Client: The target is methylenetetrahydrofolate reductase from Weissella: MEKTIKYSLEISTPATVGEQEDLIRQLQTLPRDEIEFIAITIGAGGSIELATPVLSFIQLLLECINVPIVPHVTGSHQTQAQVQELLRKLSGMGIQTVLAVRGDGEPNAFGHGDDLIRFIEKTGEFEVLGAAYPEGHPEDDNLQQTIQTVERKRLAGAKALMTQVVMDNHRLYQFQQALKTAQVSMPLIIGVMPYVQRERVIKMIQLTQVTPSPVVQGLLTQTDVNAFKSEGLALTIKQIVDLRKHGYSHIHLFCQNDIAVVSELFQGL

The starting nanobody, numbered sequentially, is: QVQLQESGGGLVQAGGSLRLSCAASGNTFSKKVMGWYRQAPGKEREFVAAINTRRGTTYADSVKGRFTISRDNAKNTVYLQMNSLKPEDTAVYYCASNYGNYWGQGTQVTVSS

Backbone model:
Amino acid sequence: MEKTIKYSLEISTPATVGEQEDLIRQLQTLPRDEIEFIAITIGAGGSIELATPVLSFIQLLLECINVPIVPHVTGSHQTQAQVQELLRKLSGMGIQTVLAVRGDGEPNAFGHGDDLIRFIEKTGEFEVLGAAYPEGHPEDDNLQQTIQTVERKRLAGAKALMTQVVMDNHRLYQFQQALKTAQVSMPLIIGVMPYVQRERVIKMIQLTQVTPSPVVQGLLTQTDVNAFKSEGLALTIKQIVDLRKHGYSHIHLFCQNDIAVVSELFQGL
Amino acid sequence: QVQLQESGGGLVQAGGSLRLSCAASGNTFSKKVMGWYRQAPGKEREFVAAINTRRGTTYADSVKGRFTISRDNAKNTVYLQMNSLKPEDTAVYYCASNYGNYWGQGTQVTVSS
């Protein structure tokens, strides 16, 4: 029975400096005491050359935004030496928390996500978040392997795991029950996407292969843009309220840089 | 582009069973989420069941345990096995692909008490 939910937001670096400044101004309008952190993707590749524009934007965020900034760190398309150099730069910028996501790109510096978590933990400079997949990662053969991966990430030092987007709370609750039965204690940060644009929701399903709930599947047949947004926002609020009733206290919003939608959600919660 | 044709509807007594079929045209069926929706007179269309490209299934609470969706990718066909039918299941049943991007014409299911 937790009476307050804390939120985190996921953003990506806008293409232009003007758009970056606009995003920062929008972020500054949000109630600071409800935002636990802002996570930022580094983009494809993860190499330092490809990361430099994102690092510049992270520096701007650190100067302008008064909540922690949590960059994604991946092993994709780089060596362990390159990951070490990125970590050194992030530490030098004052970053204290990172989200470790192995990534699918080759060459990959790490065989599994827990290897990346352990590598970062050995620096002694960061709190490390990892990823969780309540419906299973494609490489998992069964639920038991999914649970064992969570345990390996716990043993590697993850402070919490952020879930893949949840479009059906019942599937999350089954996953949580399986963790409890296996006596695996790991705090979860629950990923939620606002259901405000039909095509974006369908694209997210295609990319993540998560299973939308019956009510979300009903929503997806709504082709009127304004009705979709209105009904979808109401469903998003109901989903978050249900998570609160089930004891979850930290919701991560996959908001796709749409801060106005985040504000609308807060007004209805 | 995609044409969907339902069959298998009809009149059945409560407690009975029916199997609906939906034949799809085109060569990308295996890459599409397929679903069944229904619409009773005077009501909005509602979700019944869906099966994704990896054969994962989702059911409305009102049909869970009684209905089973399946697909045969070699025949470009999705099925809905409906058991323990109730008068409340009376509706026109529609096959849809990709969350309603394409719809079939519908097949009537009538469950008498």

Consultant: All structures and binding effects discussed here are computed, not measured.

Client: What happens with Y to F at position 59 and Y to A at position 99 of the nanobody?

Consultant: Predicted affinity is far lower, with no reliable pose. In CDR2, Y59 only grazes the target's P214. In CDR3, Y99 rests against target residues I202, P212, Q217 and L220, while its backbone hydrogen-bonds to R198. Alanine probably leaves that largely hydrophobic patch uncovered, though the substitutions cannot be separated.

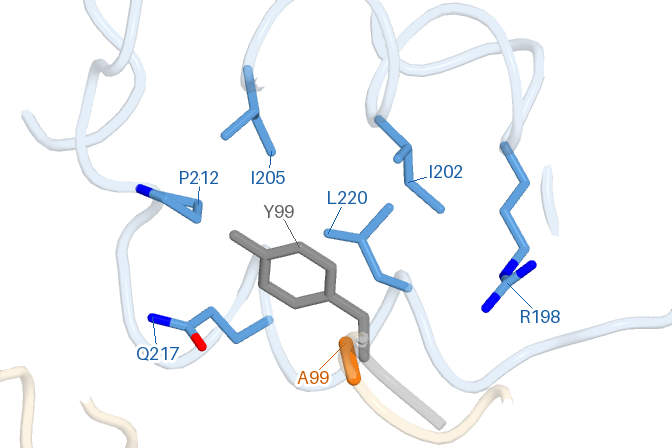
Y to A at position 99, overlaid on the baseline pose, with the old side chain gray, the new orange, and target residues including I202 and L220 blue. Only one of the repeated predictions is pictured each time, with dashes for its possible hydrogen bonds; the discussion ignores those that don't recur across predictions.

Client: And T to I at position 58 with Y to G at position 99?

Consultant: This mutant is expected to be a much weaker binder and has no dependable pose. T58, in CDR2, lies against the target's P214 and hydrogen-bonds to Q217. Isoleucine lacks its hydroxyl, and glycine removes the side chain at 99 altogether.

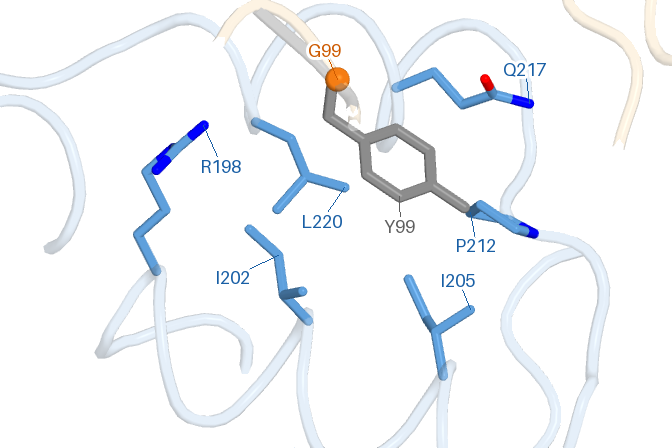
Y to G at position 99, overlaid on the baseline pose near the target's I202, P212 and L220.

Client: What about T to H at position 58 and Y to W at position 99?

Consultant: The pair is predicted to be strongly deleterious, leaving the pose uncertain. Tryptophan is aromatic but may be too bulky for the tyrosine's site, or histidine may fit poorly beside the target's P214.

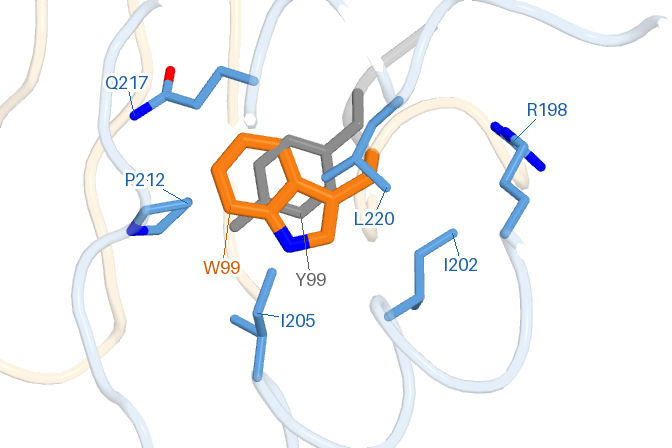
Y to W at position 99, with the target's R198, I202 and L220.

Client: How do Y to Q at position 59 and G to N at position 100 fare?

Consultant: They are predicted to weaken binding greatly, and no convincing pose emerges. Y59 and G100 merely brush the target's P214 and R198, respectively, so contacts explain little. Glycine may permit a CDR3 shape that positions Y99.

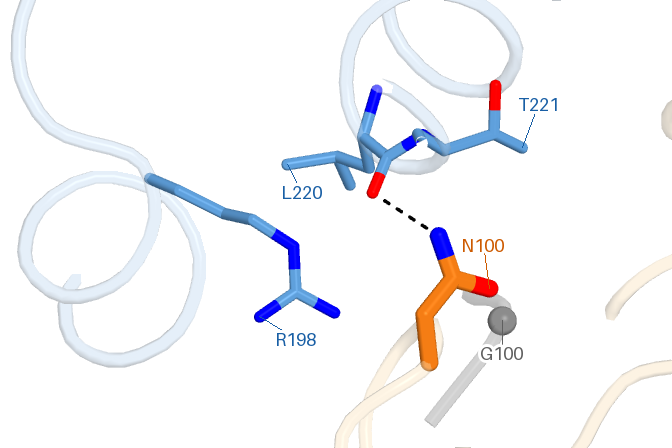
G to N at position 100, with the target's R198, L220 and T221.

Client: What about G to R at position 56 with Y to I at position 59?

Consultant: This mutant outperforms the baseline in silico and replaces it. G56, in CDR2, has no consistent contact, whereas arginine forms a salt bridge with E135 in a target loop. I59 grazes P214 as tyrosine does. The charge pairing is the likelier contributor, although it is not isolated.

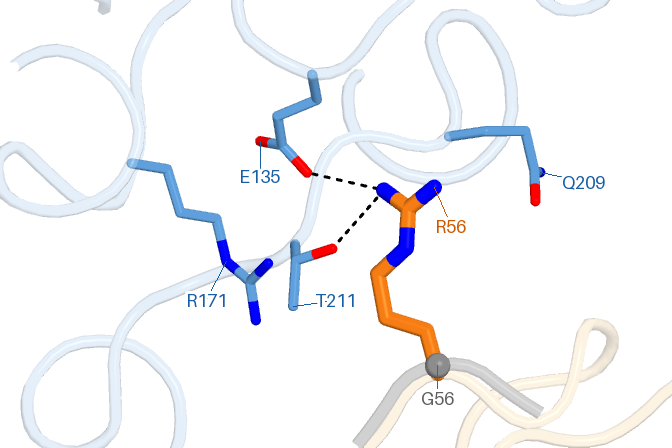
G to R at position 56, with the target's E135, R171, Q209 and T211.

Client: And Y to N at position 99 with N to Q at position 101?

Consultant: Predicted affinity falls sharply, and the pose is unreliable. The baseline's Y99 also touches the target's I205, and small, polar asparagine seems ill suited to such hydrophobic neighbors. N101, in CDR3, hydrogen-bonds to the target's R198, and the longer glutamine may misplace that amide.

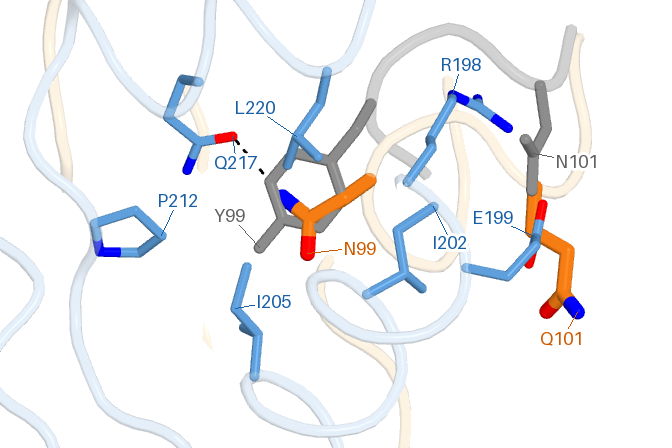
Y to N at position 99 and N to Q at position 101, with the target's R198, I202 and I205.

Client: What do R to S at position 56 and I to V at position 59 do?

Consultant: They are predicted to weaken binding. Serine trades the salt bridge with the target's E135 for a hydrogen bond to T211, while valine keeps the faint P214 contact. This suggests that a short, neutral side chain cannot make up for the charge pair.

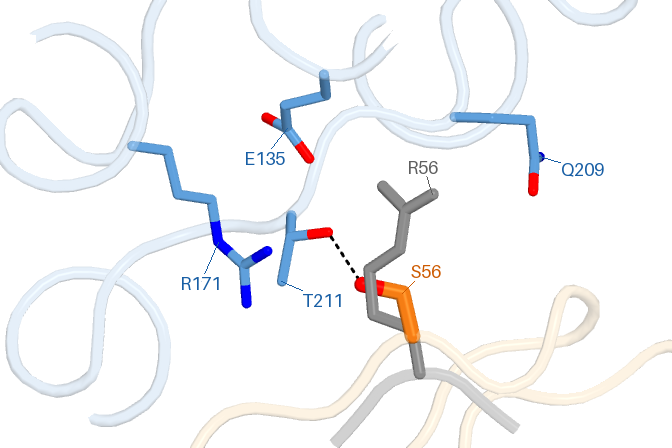
R to S at position 56, with the target's E135 and T211.

Client: How about Y to K at position 99 and N to R at position 101?

Consultant: A far weaker binder is expected, with no trustworthy pose. Both substitutions put positive charge at positions that hydrogen-bond to the target's R198, plausibly causing repulsion. Lysine also gives up the ring that covers I202 and I205.

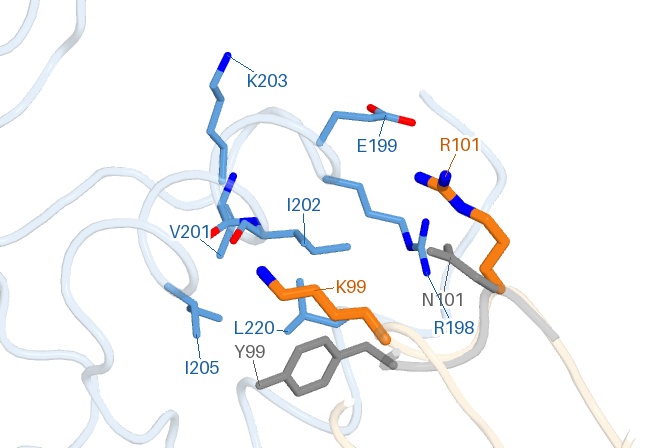
Y to K at position 99 and N to R at position 101, overlaid on the baseline pose near the target's R198, E199 and I202.

Client: And R to L at position 54 with T to Q at position 57?

Consultant: This CDR2 pair is predicted to be roughly neutral, so the baseline stays. R54 leans on the target's Q209, which leucine hardly reaches. Position 57 goes from skimming the target's R171 to making a backbone hydrogen bond with it. The changes may offset each other, or both may matter little.

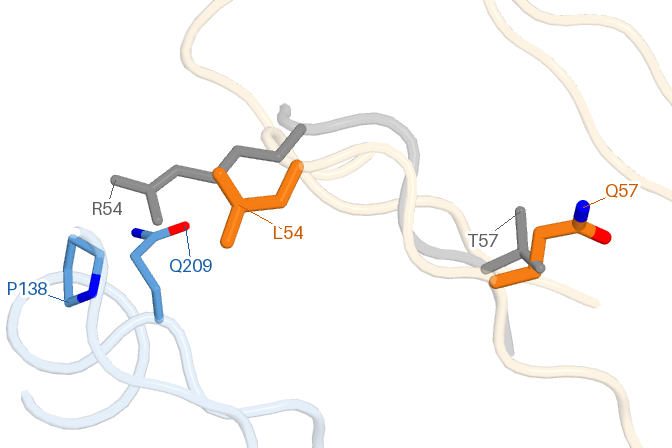
R to L at position 54 and T to Q at position 57, with the target's P138 and Q209.

Client: What of T to I at position 58 and I to L at position 59?

Consultant: The mutant underperforms in silico. I58 sits against the target's P214 and adds T211, but loses threonine's hydrogen bond to Q217. L59 still only brushes P214. Extra nonpolar contact apparently does not repay the lost hydroxyl, though leucine could share the blame.

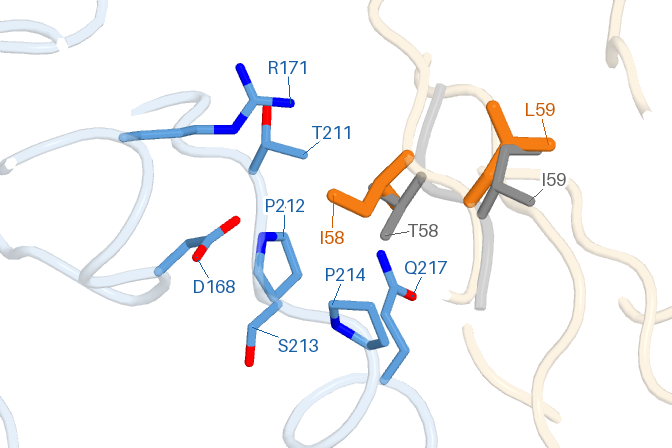
T to I at position 58 and I to L at position 59, with the target's T211, P214 and Q217.

Client: What happens with T to I at position 53 and Y to F at position 99?

Consultant: They are predicted to strengthen binding, and this mutant becomes the baseline. In CDR2, isoleucine turns a glancing contact with the target's Q209 into close packing. F99 keeps tyrosine's contacts with I202, I205, P212, Q217 and L220, plus the backbone bond to R198. The hydroxyl thus seems dispensable, and shedding it may suit these mostly nonpolar surroundings. Either substitution could supply the gain.

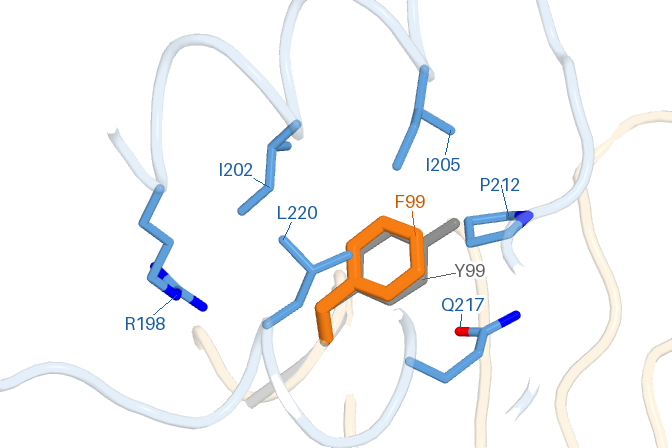
Y to F at position 99, with the target's I202, I205, P212 and L220.

Client: And M to N at position 34 with I to D at position 59?

Consultant: Predicted affinity is lower. M34, in CDR1, has no lasting target contact; asparagine just grazes Q217. D59, like isoleucine, skims P214. The binder's R54 also leaves Q209 to hydrogen-bond with the target's G136 backbone. That shift may matter, as may losing methionine at a position usually buried in a nanobody's core.

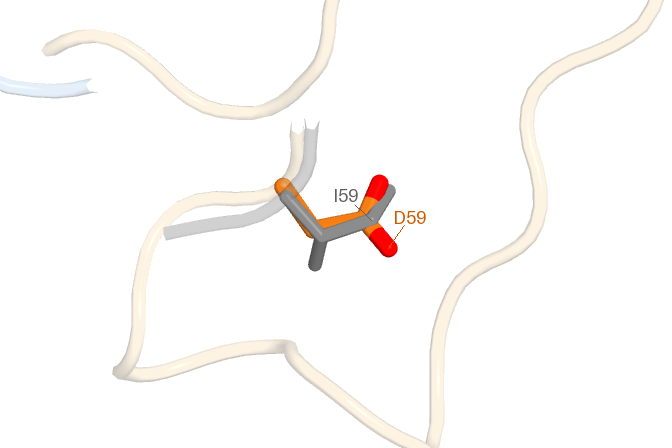
I to D at position 59, with no target residue near enough to draw.

Client: What about M to Q at position 34 and F to Y at position 99?

Consultant: These are predicted to be deleterious. Neither residue at 34 steadily touches the target, and tyrosine matches phenylalanine's contacts. However, the binder's T58 loses a hydrogen bond it makes in this baseline to the target's P212 backbone. The result fits a preference for phenylalanine, but a disturbed nanobody core could equally explain it.

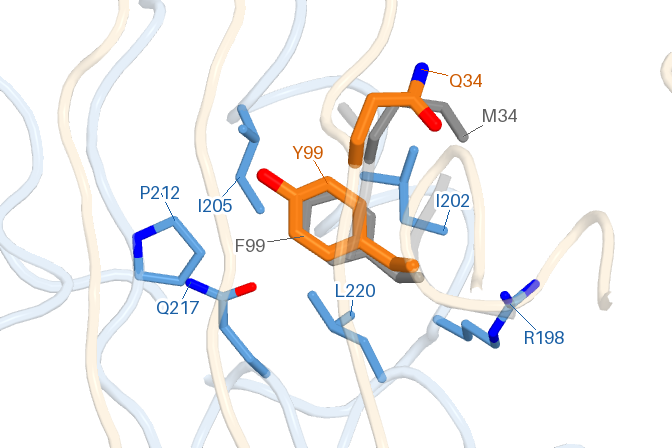
F to Y at position 99 and M to Q at position 34, with the target's I202, I205 and L220.

Client: And A to V at position 50 with N to D at position 98?

Consultant: The mutant underperforms badly in silico. In CDR2, valine presses against the target's Q217, which alanine hardly touches. In CDR3, N98 brushes the target's R198, I202 and Q206, whereas aspartate hydrogen-bonds to Q206. But the binder's Y37 loses its hydrogen bond to the Q217 backbone, and R56 loses its salt bridge with E135. The new contacts may shift the binder at the expense of better ones.

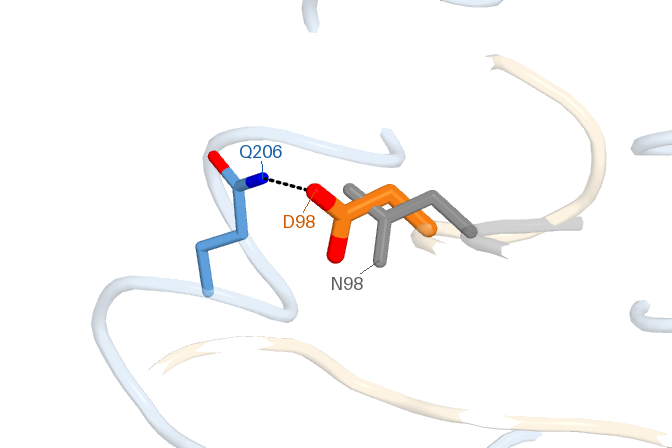
N to D at position 98, with the target's Q206.

Client: Which design is best overall?

Consultant: The current baseline, carrying T to I at position 53, G to R at position 56, Y to I at position 59 and Y to F at position 99. Its predicted affinity is far higher than the starting nanobody's, with moderate confidence in the modelled interface.

Its sequence is: QVQLQESGGGLVQAGGSLRLSCAASGNTFSKKVMGWYRQAPGKEREFVAAINIRRRTTIADSVKGRFTISRDNAKNTVYLQMNSLKPEDTAVYYCASNFGNYWGQGTQVTVSS

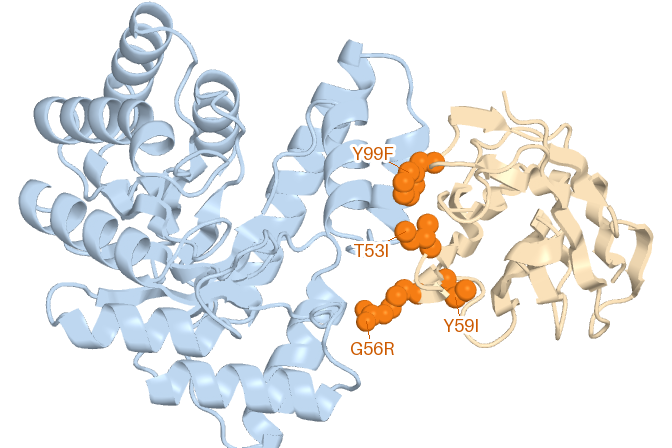
The final complex, with the target pale blue, the binder pale orange and side chains that differ from the start as orange spheres.

Client: What does this target want from a binder?

Consultant: The predictions favor a six-membered aromatic ring at binder position 99, perhaps best phenylalanine, against the target's I202, I205, P212 and L220. Its backbone and N101's amide hold the target's R198. In CDR2, they favor arginine at 56 for E135, threonine at 58 near P212 and P214, and possibly isoleucine at 53 against Q209. Framework residues Y37, F47 and W103 cover the target's helical P214, Q217 and T221, though their substitution is untested.

Since every substitution comes paired, the cautions are tentative. The predictions argue against small, charged or oversized residues at 99, positive charge facing R198, polar replacements for M34, changing G100, and new contacts that cost the E135 salt bridge.